User: An exposed tryptophan marks this site on the RanBD1 domain of human RanBP2, an E3 SUMO-protein ligase.

The target is: YFEPVVPLPDLVEVSSGEENEQVVFSHRAKLYRYDKDVGQWKERGIGDIKILQNYDNKQVRIVMRRDQVLKLCANHRITPDMTLQNMKGTERVWLWTACDFADGERKVEHLAVRFKLQDVADSFKKIFDEAKTAQEK

The starting nanobody is: QGQLVESGGGLVQPGGSLRLSCADAGSIFSVFAMAWYRQAPGKERELVARIYSDGDTYYADFVKGRFTISRDNAKSTLYLQMNSLKPEDTAMYYCARELELDDVIYAYWGQGTRVTVSA

The two are predicted to dock like this:
């Protein structure tokens, strides 16, 4: 094993800020974004989609990073008006709309997440919904 | 959960016309491809027409030239204008909301509306 010989201070500028958050959900998934320009859903990233709760203010957000480069592909609060949607027969896929900040500016995105296992998709829905109600303050 | 509600079916004479409608309540209609399928008694369900979210269309060979699919994203409504109807067009017609992720197409179906073409 060897230690990388690289200057590491640059990584701080794009880091997650997750140090003050609790991971309340984390599982591997594929994220898609609806591309309005071409009218198609396109892959946005593969990695662990997480629901994080801030220790201080108890607000919750969705964060997801792509596996290899660890760049954000999802970063937005779970707000009380958000609703996860699915289609009968596709219960491993959840769709929602969010004002997302993963690209460094706020954009309204239509997102879909696909999980490999039904139990994981069910858990995501449960924790997502609990996060909505827990944010009354 | 938004249901798909078809309407506009009925009994019509050969050569007649019908306009089917499908209302999609409670969903983000504009991000889905929408389609009409039909199923005659004793036959498999088959695609009639599809309209993509960008407005591009596809028609099965048997209906090309006679049917026109359209959508109104503002009203979350899908349409099928059927002209020059034939007895073989008799079937239950289903509205479908389709989500294509990579090479997988997921479909959610309405309850259907019956079209009968007979003298």
């Amino acid at each position: 094993y060897f230690e990388p010989v690289v200057p590491l201070p640059d990584l701080v500028e794009v880091s997650s800020g997750e140090e003050n958050e609790q991971v309340v959900f984390s599982h591997r998934a594929k994220l898609y974004r609806y591309d309005k320009d071409v009218g198609q859903w396109k892959e946005r990233g593969i990695g662990d989609i997480k629901i994080l709760q801030n220790y201080d203010n108890k607000q919750v957000r969705i964060v997801m990073r792509r596996d290899q480069v660890l760049k954000l592909c999802a970063n937005h609060r779970i707000t009380p008006d958000m609703t996860l949607q699915n289609m009968k027969g596709t219960e491993r896929v959840w769709l929602w709309t969010a004002c997302d900040f993963a690209d460094g500016e706020r954009k309204v995105e239509h997102l879909a997440v696909r999980f490999k296992l039904q139990d994981v998709a069910d858990s995501f829905k449960k924790i997502f919904d609990e996060a909505k109600t827990a944010q009354e303050k | 959960q938004g249901q798909l509600v078809e309407s506009g079916g009925g009994l019509v004479q050969p050569g007649g016309s019908l306009r089917l409608s499908c209302a999609d309540a409670g969903s983000i209609f504009s991000v889905f491809a929408m389609a009409w399928y039909r199923q005659a008694p004793g036959k498999e369900r088959e695609l009639v027409a599809r309209i993509y979210s960008d407005g591009d269309t596809y028609y099965a060979d048997f209906v090309k030239g006679r049917f026109t699919i359209s959508r109104d994203n503002a009203k979350s409504t899908l349409y099928l204008q059927m002209n020059s109807l034939k007895p073989e067009d008799t079937a239950m017609y289903y509205c479908a909301r389709e989500l294509e992720l990579d090479d997988v197409i997921y479909a959610y179906w309405g309850q259907g509306t019956r079209v009968t073409v007979s003298a």

How do they meet?

Model: The structures and outcomes here all come from computer prediction, with nothing measured in an assay. Numbering runs sequentially along each chain, without an antibody scheme.

That tryptophan is the target's W41. The binder's V31, L99 and L101 pack against it, and the V31 backbone hydrogen-bonds to it. Binder D102 forms salt bridges with target K30 and R114, while binder F32, R97, L99 and Y108 cover the greasy patch at target M87 and L95.

User: What does V31->L do in CDR1?

Model: V31->L scores above the start and becomes the reference, the design that candidates are built on and compared with. Like valine, leucine contacts target Y34, W41 and H110 and makes the backbone hydrogen bond. Its longer side chain may fill this aromatic corner better, though the unchanged contacts don't establish that.

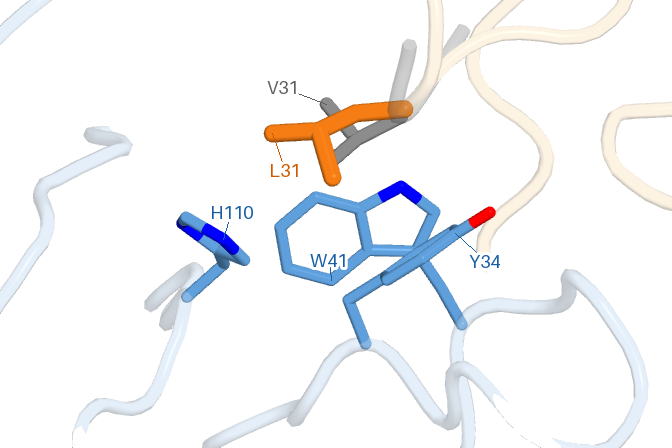
V31->L, with the old side chain gray, the new one orange, and target Y34, W41 and H110 blue. Dashes in these pictures mark polar contacts in a single prediction; only those that persist from model to model count as bonds in the text.

User: How about I28->L/S30->D/E100->M/Y106->L?

Model: This candidate scores level with the reference, which stays. Binder I28 only grazes target T97 in the reference, whereas L28 rests on target Q85 and L95. Binder positions 30 and 100 remain peripheral. L106 keeps target T90 but gives up V93 and the hydrogen bond to R114, which also loses its salt bridge with binder D102. Gains and losses may cancel.

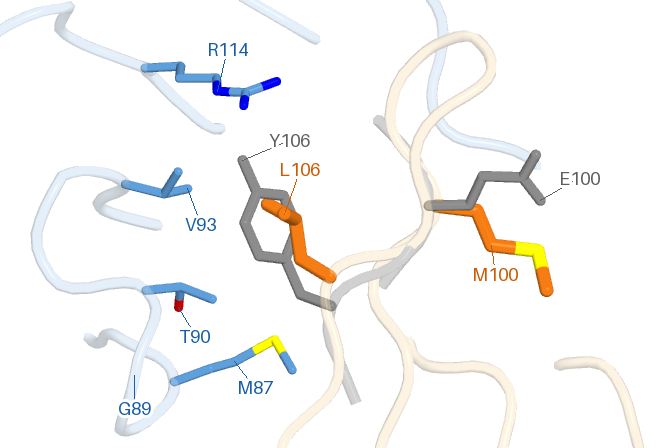
Y106->L and E100->M, with target T90, V93 and R114.

User: And D102->P/Y106->L in CDR3?

Model: Computed binding holds steady, so neither substitution is kept. Proline trades the aspartate's salt bridges for packing on target Y32, W41 and K42. The binder's neighboring D103 takes over the links to target K30 and Y32, which plausibly cushions the loss. L106 again reaches only target T90.

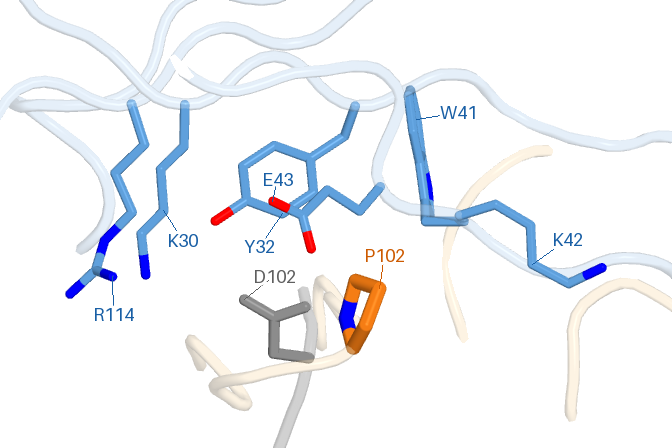
D102->P among target K30, Y32, W41, K42, E43 and R114.

User: What happens with L31->V/A33->P/D54->S/E100->F?

Model: The candidate roughly ties the reference and is set aside. V31 has the same partners as leucine, P33 makes no lasting contact, and S54 and F100 merely brush target V38 and W41, respectively. Binder Q1 and G26 pick up target Q85, while binder D102 loses target R114. Since valine alone scores below leucine, something else here may compensate.

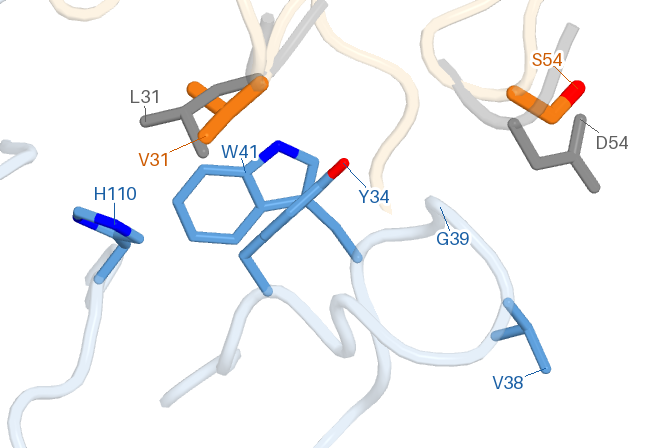
L31->V and D54->S, with target Y34, V38, W41 and H110.

User: What does I28->L do alone?

Model: It leaves predicted binding about where it was and is not adopted. Leucine exchanges a glancing touch on target T97 for packing on Q85, and binder Q1 gains a backbone hydrogen bond with target N86. Extra contacts along this edge seem to add little.

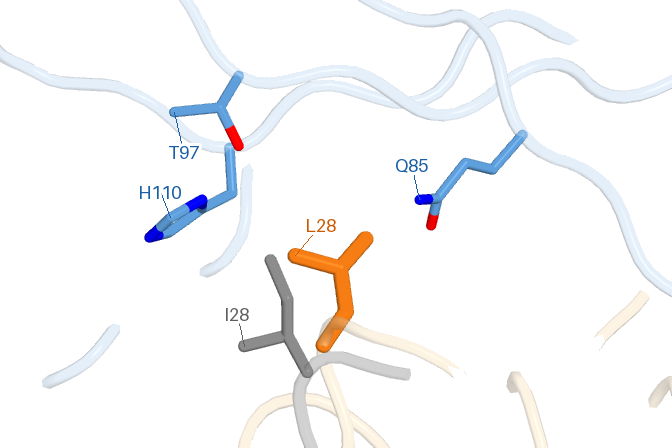
I28->L beside target Q85, T97 and H110.

User: What about S53->D/D54->H in CDR2?

Model: Computed binding goes down sharply, and the reference stands. Beforehand, binder S53 hydrogen-bonds to target Y34 and binder D54 skims target V38. Afterward, the nanobody cannot be placed reliably, so there are no new contacts to interpret. A charged aspartate may fit poorly where a small hydroxyl meets the tyrosine, but the histidine could also be responsible.

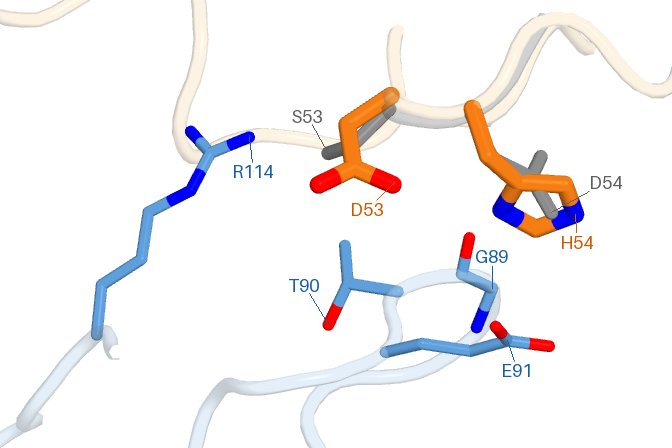
S53->D/D54->H, with the old binder laid onto the new pose near target G89, T90, E91 and R114.

User: How does I28->L/A107->S fare?

Model: It scores on a par with the reference and is dropped. L28 again lies against target Q85, and serine, like alanine, hardly reaches target M87 and K88. Binder D54 gains target G39, while packing lapses between binder L31 and target W41 and between binder L99 and target M87.

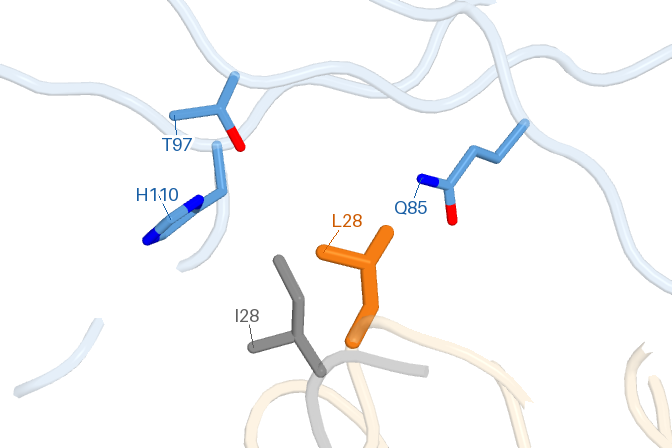
I28->L, shown with target Q85, T97 and H110.

User: And E100->L by itself?

Model: E100->L is predicted to diminish binding greatly, so glutamate stays. The glutamate has only marginal contact with target W41, yet with leucine no dependable binding arrangement emerges. The contacts don't explain this. Lost charge is not a sufficient reason either, because methionine and phenylalanine are tolerated here in combined candidates.

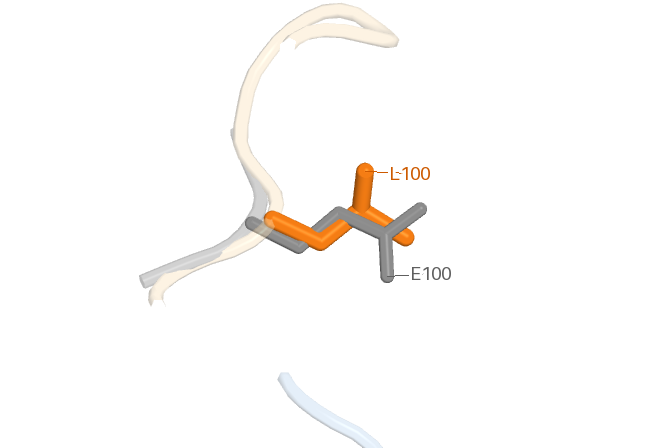
E100->L, with the old binder laid onto the new pose and no target residue close enough to draw.

User: What does a ring do, as in I28->F?

Model: Computed binding is essentially unchanged, and isoleucine remains. Phenylalanine settles on target Q85 as leucine does, and binder Q1 hydrogen-bonds to that same glutamine. This position appears to accept hydrophobic side chains of different sizes without favoring one.

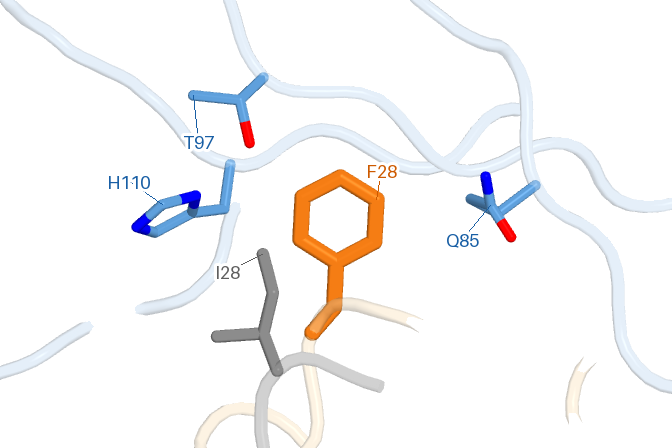
I28->F near target Q85, T97 and H110.

User: What comes of D54->N/T57->I/E100->M/D102->P?

Model: Computed binding goes up, and all four substitutions enter the reference. Where aspartate scarcely met the target, N54 hydrogen-bonds to the backbone of target V38 and packs against G39. I57 has no steady contact, and M100 stays at the fringe of target W41.

P102 lies against target Y32, W41, K42 and E43, removing a negative charge from beside E43. Binder D103 now pairs with target K30 and hydrogen-bonds to Y32, although binder Y106 loses its hydrogen bond to target R114. The new CDR2 contact and reduced repulsion are plausible causes, but no single substitution is isolated.

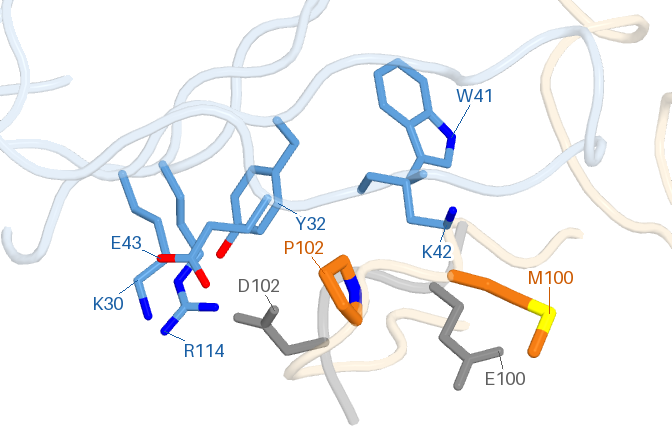
D102->P and E100->M, with target K30, Y32, W41, K42 and E43.

User: How about D103->S/Y106->M?

Model: The pair makes no real difference to predicted binding and is not retained. Serine gives up the salt bridges to target K30 and R114 and the contacts with Y32. Methionine keeps target V93 and R114 but loses T90, and binder L99 regains target M87. The salt bridges may be worth less than they look, as often happens where water competes for charged groups.

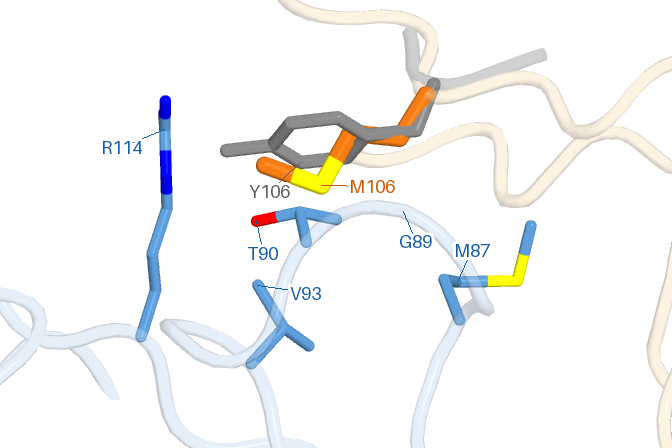
Y106->M beside target M87, T90, V93 and R114.

User: What does F29->S/F32->L do?

Model: It is predicted to boost binding and becomes the reference. Binder position 29 has no steady target contact with either side chain. At 32, phenylalanine touches target M87 and L95, while leucine keeps only M87. The contacts don't account for the gain. Removing two bulky rings might let CDR1 settle more comfortably, but their separate effects are unknown.

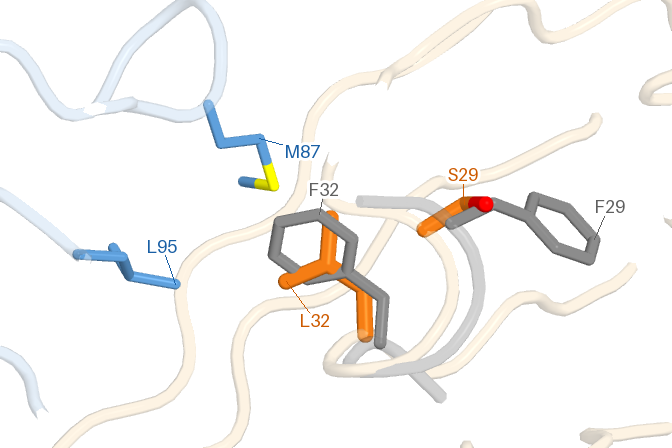
F32->L and F29->S, with target M87 and L95.

User: And L31->Y/P102->L?

Model: This candidate scores far below the reference and is discarded. Binder L31 and P102 both pack against target W41 in the reference, and with both replaced the modelled placement is too uncertain to read. Tyrosine may crowd the aromatic corner, or losing proline may loosen CDR3. Proline is not the only workable residue, however, since earlier designs carry aspartate there.

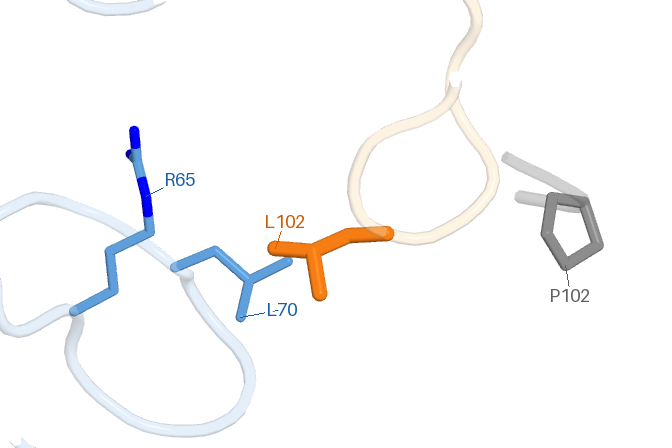
P102->L, with the old binder laid onto the new pose near target R65 and L70.

User: What happens with I28->M/L32->F?

Model: Computed binding barely moves, so the reference holds. Methionine meets target Q85 as isoleucine now does, and phenylalanine recovers target L95. Hydrogen bonds appear at target N86 and R92, while the one from binder S27 to target Q85 disappears. Restoring the ring costs nothing evident, which hints that F29->S matters in the earlier gain, though M28 clouds the comparison.

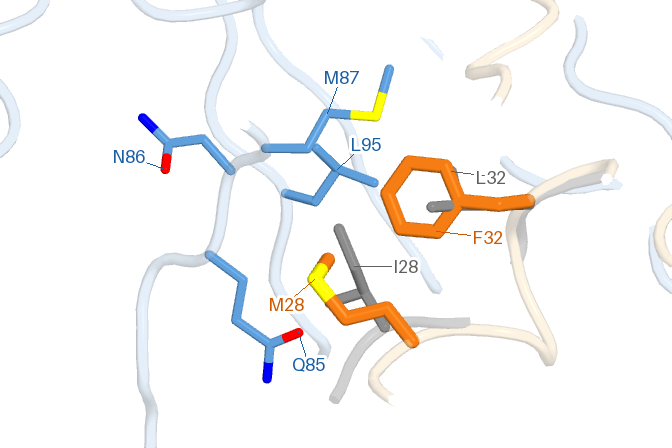
I28->M/L32->F, with target Q85, N86, M87 and L95.

User: How does I28->H/M100->Y fare?

Model: It scores below the reference and is not kept. Histidine loses the packing on target Q85, while Y100, like methionine, only skirts target W41. Binder S27 also loses its hydrogen bond to target Q85, and binder S53 its packing on target Y34. The more polar histidine may suit this edge poorly, but position 100 can matter despite little contact, so the cause stays open.

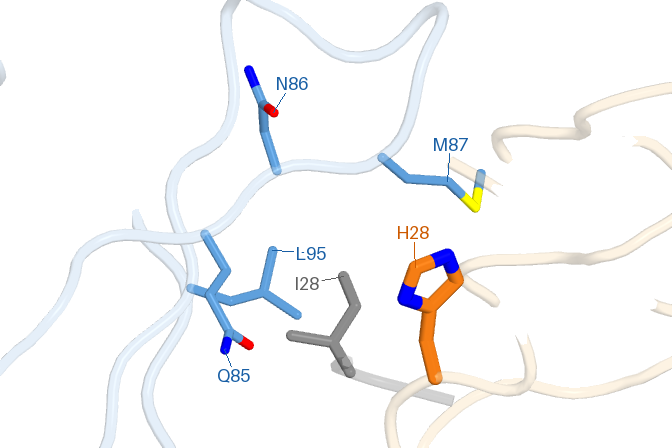
I28->H, with target Q85, N86, M87 and L95.

User: Which design comes out best overall?

Model: The one carrying F29->S/V31->L/F32->L/D54->N/T57->I/E100->M/D102->P. It scores far above the start, and its interface is predicted with moderate confidence.

Its sequence is: QGQLVESGGGLVQPGGSLRLSCADAGSISSLLAMAWYRQAPGKERELVARIYSNGDIYYADFVKGRFTISRDNAKSTLYLQMNSLKPEDTAMYYCARELMLPDVIYAYWGQGTRVTVSA

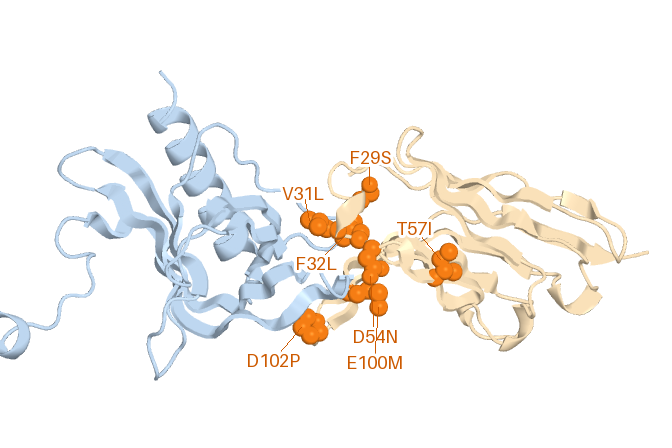
The whole final complex, with the target pale blue, the binder pale orange and side chains that differ from the start as orange spheres.

User: So what does this target want from a binder?

Model: The predictions favor aliphatic side chains around the target's aromatic Y32, Y34 and W41, supplied by binder L31, L99, L101 and P102. Of these, only L31 has a gain shown in isolation. In CDR2 they favor small, neutral hydrogen-bonding residues, with S53 at target Y34 and N54 at the backbone of target V38.

Binder L32, R97 and L99 cover target M87, and binder Y106 lies over target T90, V93 and R114. An aspartate at binder 102 or 103 complements target K30 and R114, though one candidate does as well without it. Binder position 28 accepts various hydrophobic residues, and 32 takes leucine or phenylalanine.

The predictions argue against S53->D/D54->H, L31->Y/P102->L and E100->L, and less strongly against I28->H/M100->Y. They also give little reward for simply adding contacts around target Q85.